Designing a minibinder for an HPt domain-containing protein

The target is an HPt domain-containing protein from a Chitinophagaceae bacterium: MSYNFNPRIDRDFIISMYEEDYPYIAEVFSTTYNQLEPELQLLKQTYFKNDLEATRRLVHKLKPAYGFVGLKEIEALCQDFENRCQTATTTSDLSASFHALMPALEEGCDIIKQEIEKLTAYKP

The starting minibinder is: MSEEDKETLELALELLREALEKAKKEGDEESVKKAEEVIKKLPKAFESGLPTVPALALLVADRVAKRPDLSAEKIIEQFENVAKYEN

In silico complex, binder last:
Amino acid sequence: MSYNFNPRIDRDFIISMYEEDYPYIAEVFSTTYNQLEPELQLLKQTYFKNDLEATRRLVHKLKPAYGFVGLKEIEALCQDFENRCQTATTTSDLSASFHALMPALEEGCDIIKQEIEKLTAYKP
Amino acid sequence: MSEEDKETLELALELLREALEKAKKEGDEESVKKAEEVIKKLPKAFESGLPTVPALALLVADRVAKRPDLSAEKIIEQFENVAKYEN
Repeated sequence: MSYNFNPRIDRDFIISMYEEDYPYIAEVFSTTYNQLEPELQLLKQTYFKNDLEATRRLVHKLKPAYGFVGLKEIEALCQDFENRCQTATTTSDLSASFHALMPALEEGCDIIKQEIEKLTAYKP
Repeated sequence: MSEEDKETLELALELLREALEKAKKEGDEESVKKAEEVIKKLPKAFESGLPTVPALALLVADRVAKRPDLSAEKIIEQFENVAKYEN
């Protein structure tokens, strides 16, 4: 039985970047997950303290983490939010964007965690 | 930047320079151009500072060491992905 990625993950990107080296892919996903989880909590705190520049900086840094694991839609949402930060003066200017972004980031972390479990269980 | 992160960056740059020289010998001008860009961007990515960058750079370096069959193009592409974190 061949390995099947969650359909939200860009399989063609993953295979082109990491080949079918599933142990290495598991290491990439695990490294990414371990860095993302605490940063999402910090992002929430930073946004609700009205620190726009720190919020922008955190989203900027989270963006490629989702890219490494092929979650292109979430990477694009990060880019869109970052663009909006450049013209915002207060966090209220970003309220709709942040409340759309944050659940997507959390869902992305859950997808990565589940994929690590699948990769770890995979016996070729 | 920690001393460990500086060591990881220096290792990554050594591997990139080796891949650059291999691309030059092969006449692969696209890879030469890309390698030169990545060598310039990677230190900036380390400075911008999620620990994901040095952690993934170290994973790439370890893979390159274990895979002598990787082409210069593939090595450069792996580090380019890490270097996306510049400013």

Every structure and every effect on binding described here comes from computation rather than experiment.

Could I trouble you to assess whether changing the binder's leucine 56 to alanine makes a better or a worse binder? A worse one, by prediction. In the starting design, our first parent, Leu56 sits in helix 3 and rests against the target's Val28, Thr31 and Phe68. With alanine, the binder cannot be placed reliably, perhaps because a methyl group leaves this largely nonpolar patch uncovered. The edit is dropped.

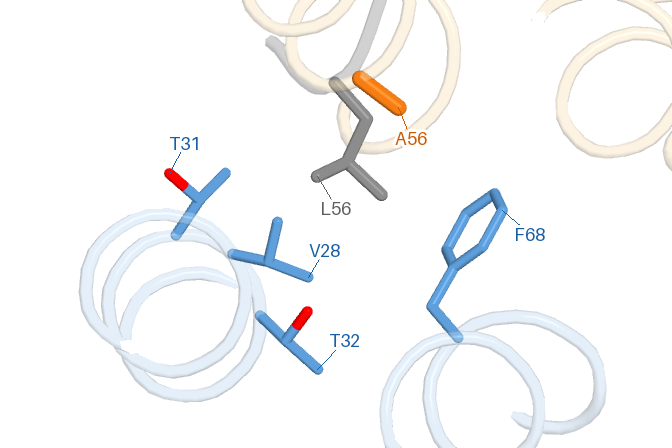
Leucine 56 to alanine, with the old side chain gray, the new one orange, and target residues Val28, Thr31, Thr32 and Phe68 blue. Each close-up shows one of several predicted models, with close polar atoms joined by dashes; the text follows the consensus of the predictions, so the two can differ.

Would you expect arginine 67 to glutamate to destabilise the complex? Yes, it is likely destabilised severely. The binder's Arg67, in the loop after helix 3, forms a salt bridge with the target's Glu19. Glutamate would turn that attraction into repulsion, which may be why no dependable binding position emerges. The parent stays.

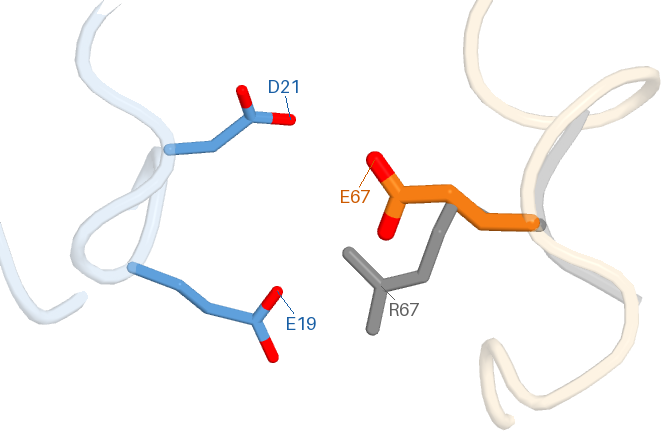
Arginine 67 to glutamate, laid onto the parent's pose, with target Glu19 and Asp21.

Does changing asparagine 81 to valine along with valine 82 to isoleucine sacrifice binding strength? No, predicted strength is about the same. In the binder's helix 4, Val81 lies against the target's Met17 and Phe68 as asparagine does, and residue 82 only grazes Phe68 either way. The binder's Glu77 loses touch with Met17. The greasier side chains seem to find no new surface to cover, and neither is kept.

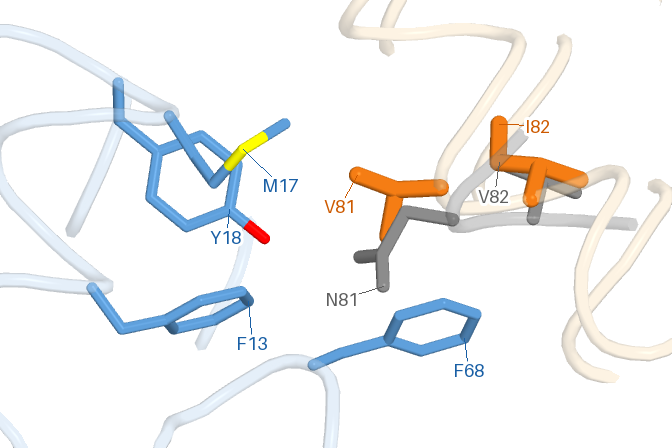
Asparagine 81 to valine and valine 82 to isoleucine, with target Phe13, Met17, Tyr18 and Phe68.

Is binding impaired by leucine 50 to asparagine? No, it is predicted to be preserved. Leu50, in a binder loop, leans on the target's Glu39 and Lys61. Asparagine instead hydrogen-bonds to the target's Gln35 and the backbone of Lys61. Packing appears to be traded evenly for polar bonding, and the parent keeps its leucine.

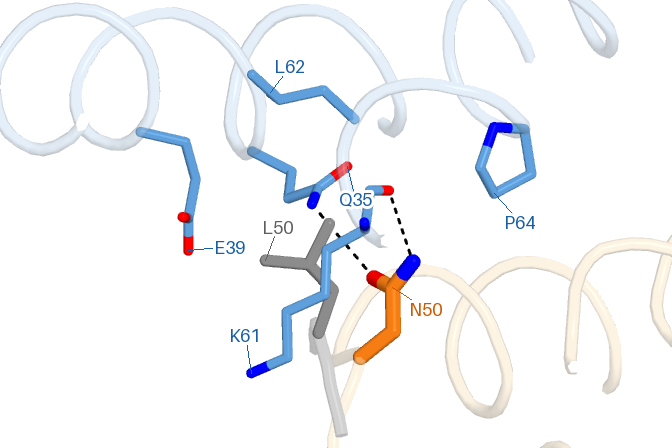
Leucine 50 to asparagine, with target Gln35, Glu39 and Lys61.

Might you tell me whether leucine 56 to tryptophan, paired with arginine 67 to lysine, makes a weaker binder? Not weaker, just equivalent in the prediction. Trp56 still meets the target's Val28 and Phe68 but not Thr31, while Lys67 gives up the bridge to target Glu19 and merely brushes Asp21. The binder's Pro51 and Thr52 also lose some packing, and its Asp62 nears the like-charged target Glu27. These losses leave the even result unexplained, and neither edit is carried forward.

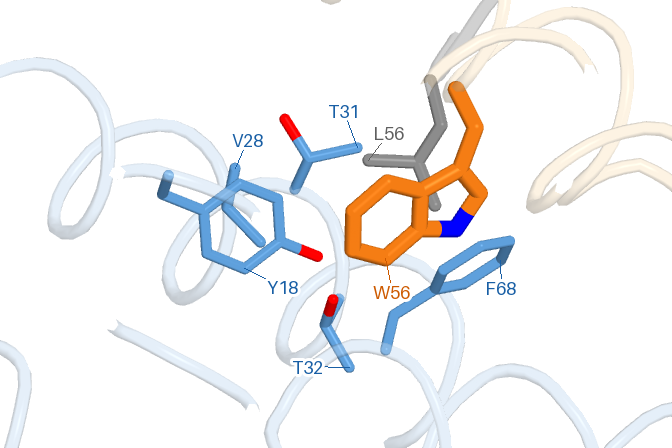
Leucine 56 to tryptophan, with target Tyr18, Val28, Thr31, Thr32 and Phe68.

Would you judge that leucine 56 to glutamate gives a better or a worse binder? A better binder, as computed. Glu56 gives up leucine's contacts with the target's Val28 and Thr31, but stays against Phe68 and gains a hydrogen bond to Thr32. The binder's Leu59 and Val60 now engage target Tyr24, although its Asp62 comes close to target Glu27. The site plausibly suits a side chain with a carbon stem for the ring and a polar tip for the hydroxyl. This design becomes the parent.

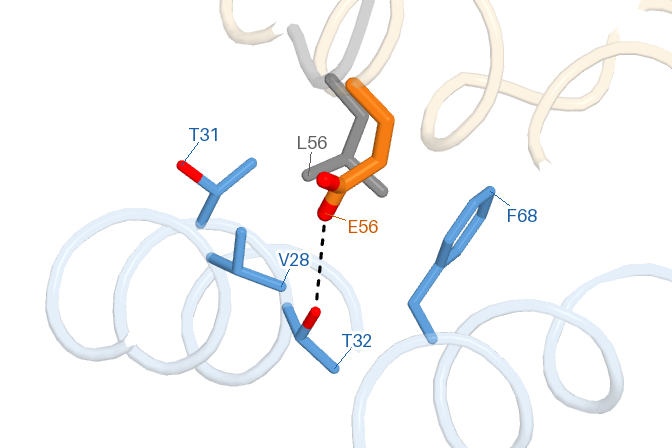
Leucine 56 to glutamate, with target Val28, Thr31, Thr32 and Phe68.

Would you expect valine 64 to proline to destabilise the complex? Yes, a large loss of stability is predicted. The binder's Val64 has no lasting contact with the target, yet the variant has no trustworthy bound arrangement. Proline lacks the backbone hydrogen that a helix relies on, so it probably distorts helix 3 and misplaces neighbours that do touch the target. Valine remains.

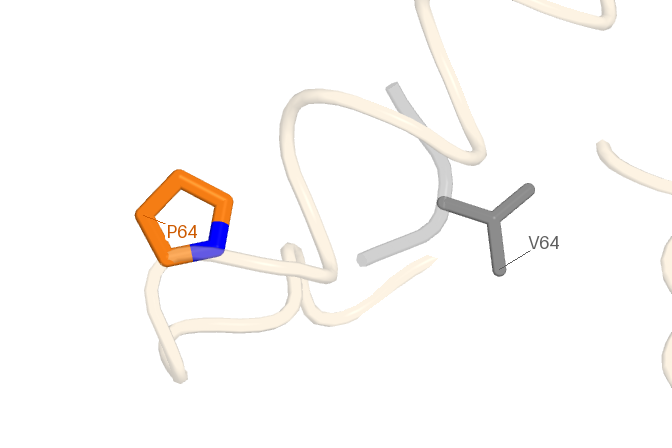
Valine 64 to proline, laid onto the parent's pose, with no target residue near enough to draw.

Does tyrosine 85 to lysine sacrifice binding strength? Yes, a great deal of predicted strength is sacrificed. Tyr85, in the binder's tail, lies against the target's Pro64 and Phe68 and hydrogen-bonds to its Glu75. With lysine, the binder's placement becomes uncertain. Although lysine could in principle pair with Glu75, its thin, flexible chain may be a poor substitute for a flat ring. The parent is unchanged.

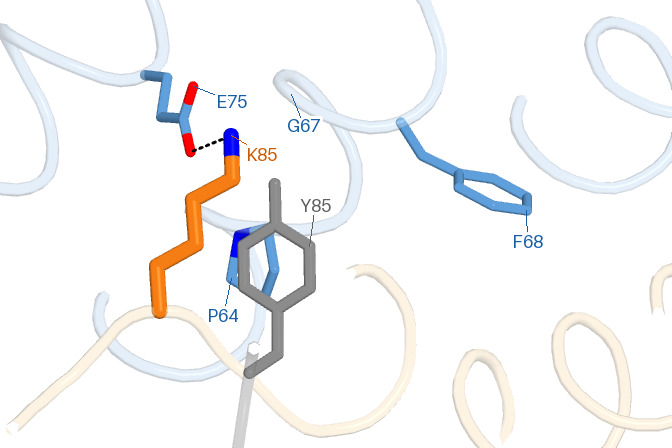
Tyrosine 85 to lysine, with target Pro64, Gly67, Phe68 and Glu75.

Is binding impaired by arginine 63 to phenylalanine? Yes, modelled binding is badly impaired. From helix 3, the binder's Arg63 forms salt bridges with the target's Glu19 and Asp21, hydrogen-bonds to the backbone of Tyr18, and nestles against Tyr18 and Tyr24. Phenylalanine offers neither charge nor a side-chain hydrogen-bond donor, which probably explains why no convincing complex forms. Arginine stays.

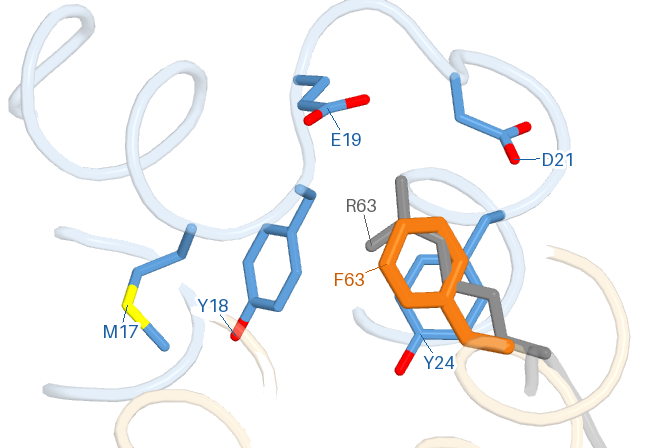
Arginine 63 to phenylalanine, with target Met17, Tyr18, Glu19, Asp21 and Tyr24.

I wonder, does leucine 59 to phenylalanine make this a weaker binder? Yes, it is predicted to be far weaker. Both side chains reach from helix 3 to the target's Tyr24, Glu27, Val28 and Thr31, and Phe59 adds a backbone hydrogen bond to Tyr24. However, the binder's Glu56 leaves target Thr32 for Tyr18. The bulkier ring may disturb the fit nearby, though the contacts hardly explain so large a loss. The edit is discarded.

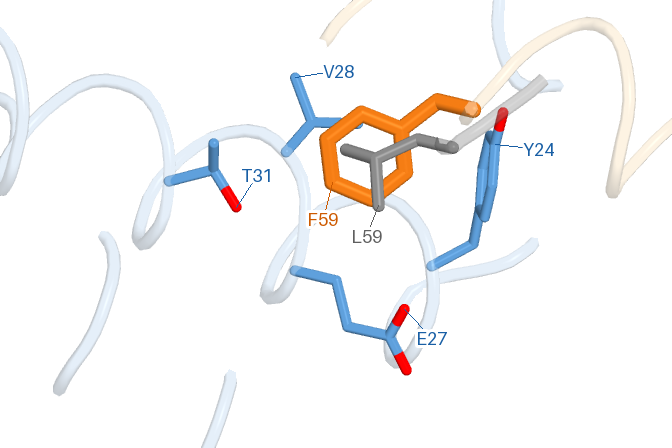
Leucine 59 to phenylalanine, with target Tyr24, Glu27, Val28 and Thr31.

Could you assess whether threonine 52 to leucine makes a better or a worse binder? A far better one, by prediction. Early in helix 3, the parent's Thr52 touches the target's Ala65 and Phe68. Leucine keeps those contacts and extends to the target's Thr31, Gln35 and Pro64. The longer nonpolar side chain seems to fill a hollow between target helices that threonine leaves partly empty. This step supplies the new parent.

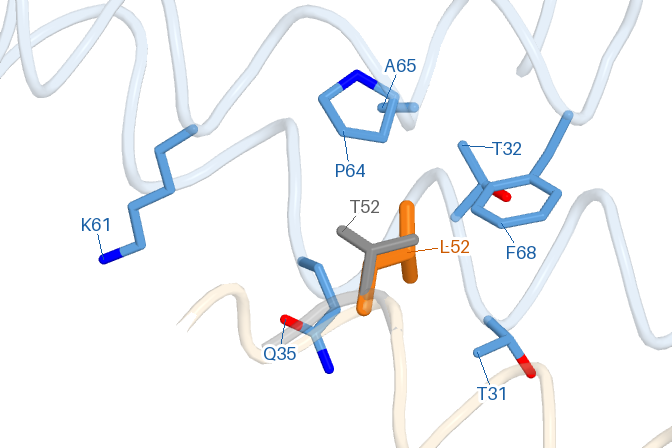
Threonine 52 to leucine, with target Thr31, Gln35, Pro64, Ala65 and Phe68.

Would you expect leucine 52 to threonine, together with glutamate 56 to isoleucine, to destabilise the complex? Yes, it is likely destabilised. Thr52 no longer reaches the target's Thr31 or Pro64. Ile56 keeps target Phe68 and gains Val28 and Thr31, but loses the hydrogen bond to Thr32. Undoing the previous step could account for the decline by itself, so isoleucine cannot be judged separately. The parent retains Leu52 and Glu56.

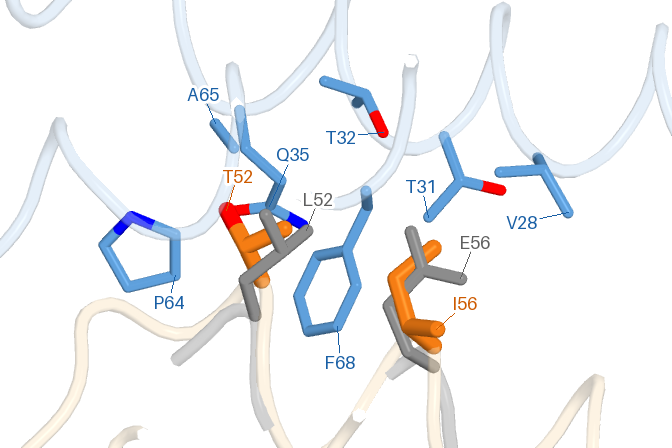
Leucine 52 to threonine and glutamate 56 to isoleucine, with target Val28, Thr31, Thr32, Pro64 and Phe68.

Does glutamate 56 to glutamine, combined with valine 60 to isoleucine, sacrifice binding strength? No, predicted strength improves. Gln56 keeps the hydrogen bond to target Thr32 and the contact with Phe68, while Ile60, a turn further along helix 3, keeps a backbone hydrogen bond to target Tyr24. The binder's Glu77 and Gln78 actually lose interactions with target Met17, so the contacts do not explain the gain. A neutral amide may be easier to bury, or isoleucine may fit more snugly. Both edits enter the parent, with the credit unresolved.

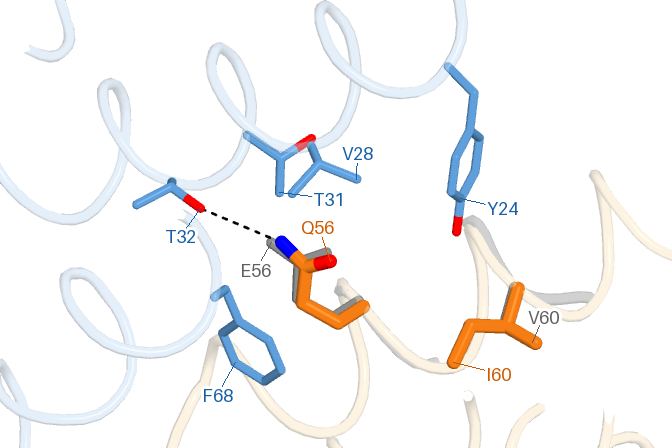
Glutamate 56 to glutamine and valine 60 to isoleucine, with target Tyr24, Thr32 and Phe68.

Is binding impaired by leucine 50 to glycine with arginine 63 to valine? Yes, and the predicted impairment is large. Gly50 loses leucine's hold on the target's His60 and Lys61. Val63 still touches target Tyr24 but forfeits the salt bridges to Glu19 and Asp21 and the bond to Tyr18. The binder shifts, and its Gln56 parts from target Thr32. Losing arginine is a likely cause, given the earlier phenylalanine result there, though glycine may contribute. Neither edit is kept.

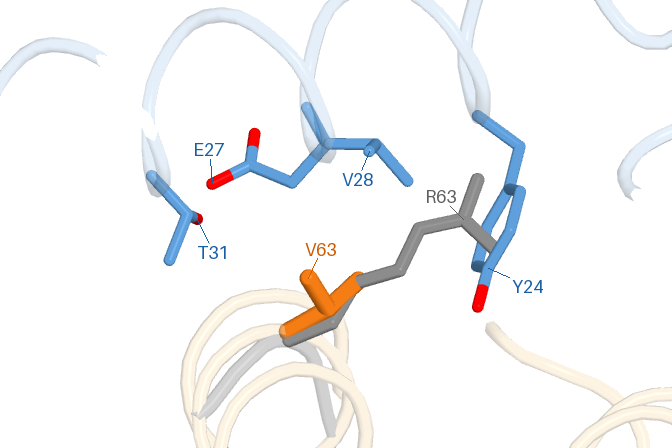
Arginine 63 to valine, with the parent laid onto the new pose beside target Tyr24, Glu27, Val28 and Thr31.

Might you tell me if leucine 52 to methionine plus arginine 63 to isoleucine makes a weaker binder? Yes, a much weaker one, as modelled. In the parent, Leu52 sits by the target's Ala65 and Phe68 while Arg63 pairs with its Glu19 and Asp21. The variant's position is too uncertain to read contacts from. Isoleucine cannot form salt bridges, which again suggests that the acidic loop needs its partner, but methionine's share is unknown. The parent stands.

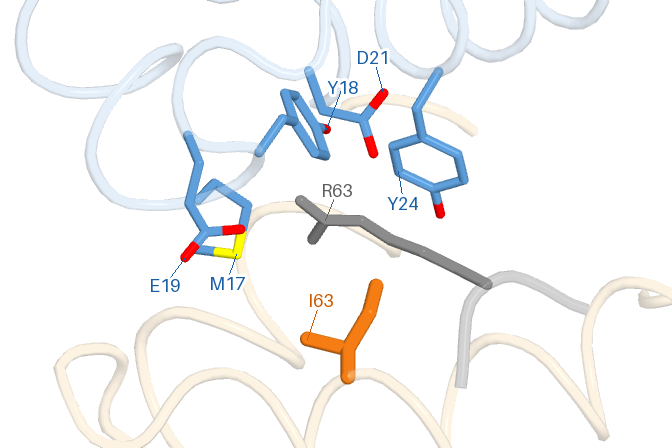
Arginine 63 to isoleucine, laid onto the parent's pose, with target Tyr18, Glu19, Asp21 and Tyr24.

Could I ask whether glutamine 56 to tryptophan gives a better or a worse binder? A far worse one, the prediction says. Trp56 still hydrogen-bonds to target Thr32 and meets Phe68, and it adds Ala65. Elsewhere, the binder's Leu50 loses target His60, and its Arg67 loses a bridge to target Asp21. Tryptophan is tolerated in the earlier design with Thr52 and Lys67, so here it may compete for room with Leu52, which also touches Ala65. Glutamine stays.

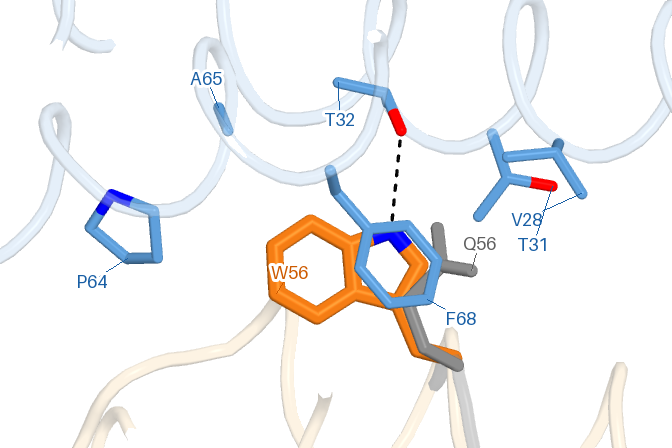
Glutamine 56 to tryptophan, with target Thr32, Pro64, Ala65 and Phe68.

Would you expect tyrosine 85 to arginine to destabilise the complex? No, stability likely stays about the same. Like tyrosine, Arg85 lies against the target's Pro64 and Phe68. It also touches target Gly67, bonds to that residue's backbone, and replaces the hydrogen bond to Glu75 with a salt bridge. Since lysine carries the same charge and fares poorly, arginine's flat, far-reaching end group may be what lets it stand in for the ring. With no clear gain, the parent keeps tyrosine.

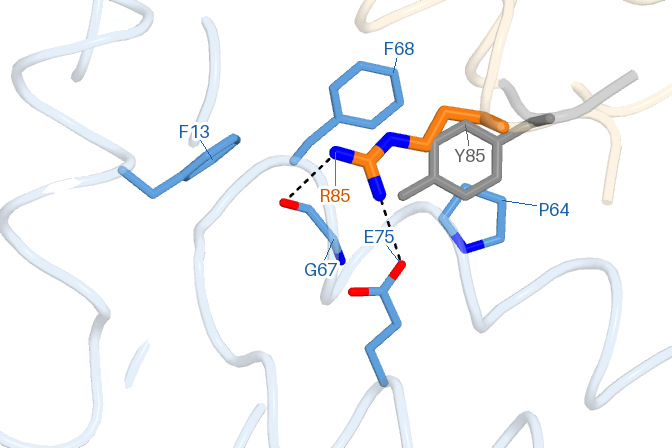
Tyrosine 85 to arginine, with target Phe13, Pro64, Gly67, Phe68 and Glu75.

Does isoleucine 60 to phenylalanine, alongside asparagine 87 to leucine, sacrifice binding strength? Yes, computed strength falls sharply. Binder residue 60 keeps its backbone hydrogen bond to target Tyr24, and residue 87, at the chain's end, keeps its own to target His60. The contacts therefore offer no explanation. A ring at 60 might crowd the interface, but either edit could be responsible, and both are dropped.

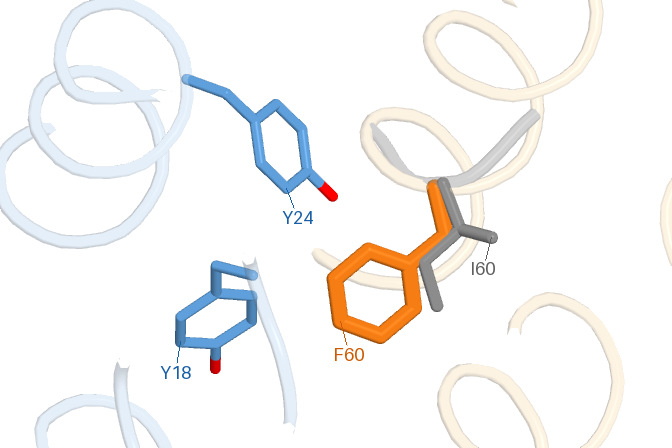
Isoleucine 60 to phenylalanine, with target Tyr18 and Tyr24.

The best design overall differs from the start by threonine 52 to leucine, leucine 56 to glutamine and valine 60 to isoleucine, and is predicted to bind far better. Its sequence is: MSEEDKETLELALELLREALEKAKKEGDEESVKKAEEVIKKLPKAFESGLPLVPAQALLIADRVAKRPDLSAEKIIEQFENVAKYEN

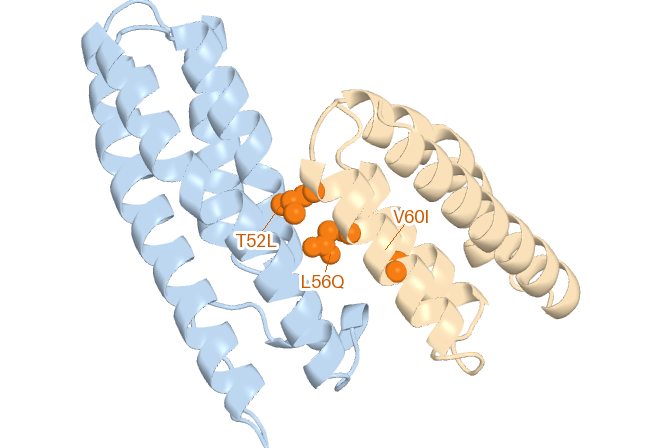
The final complex, with the target pale blue, the binder pale orange, and side chains that differ from the start as orange spheres.

The predictions favor a binder whose helix 3 carries most of the interface. Position 52 does best with leucine reaching between the target's Thr31, Gln35, Ala65 and Phe68. Position 56 suits glutamine or glutamate, which can lie against target Phe68 while bonding to Thr32. Leucine fits at 59, and isoleucine at 60 is favored in company with Gln56. Arginines at 63 and 67 complement the target's acidic Glu19 and Asp21, and position 85 prefers a flat, hydrogen-bonding group, tyrosine or arginine, beside the target's Pro64, Phe68 and Glu75. There is more latitude at binder position 50, which accepts asparagine, and at 81 and 82, which accept valine and isoleucine together.

The same predictions argue against a nonpolar residue at binder position 63, a negative charge at 67, proline within helix 3, alanine at 56 and lysine at 85. They also discourage large rings at 59, at 56 once Leu52 is present, and possibly at 60, even when the local contacts appear to survive.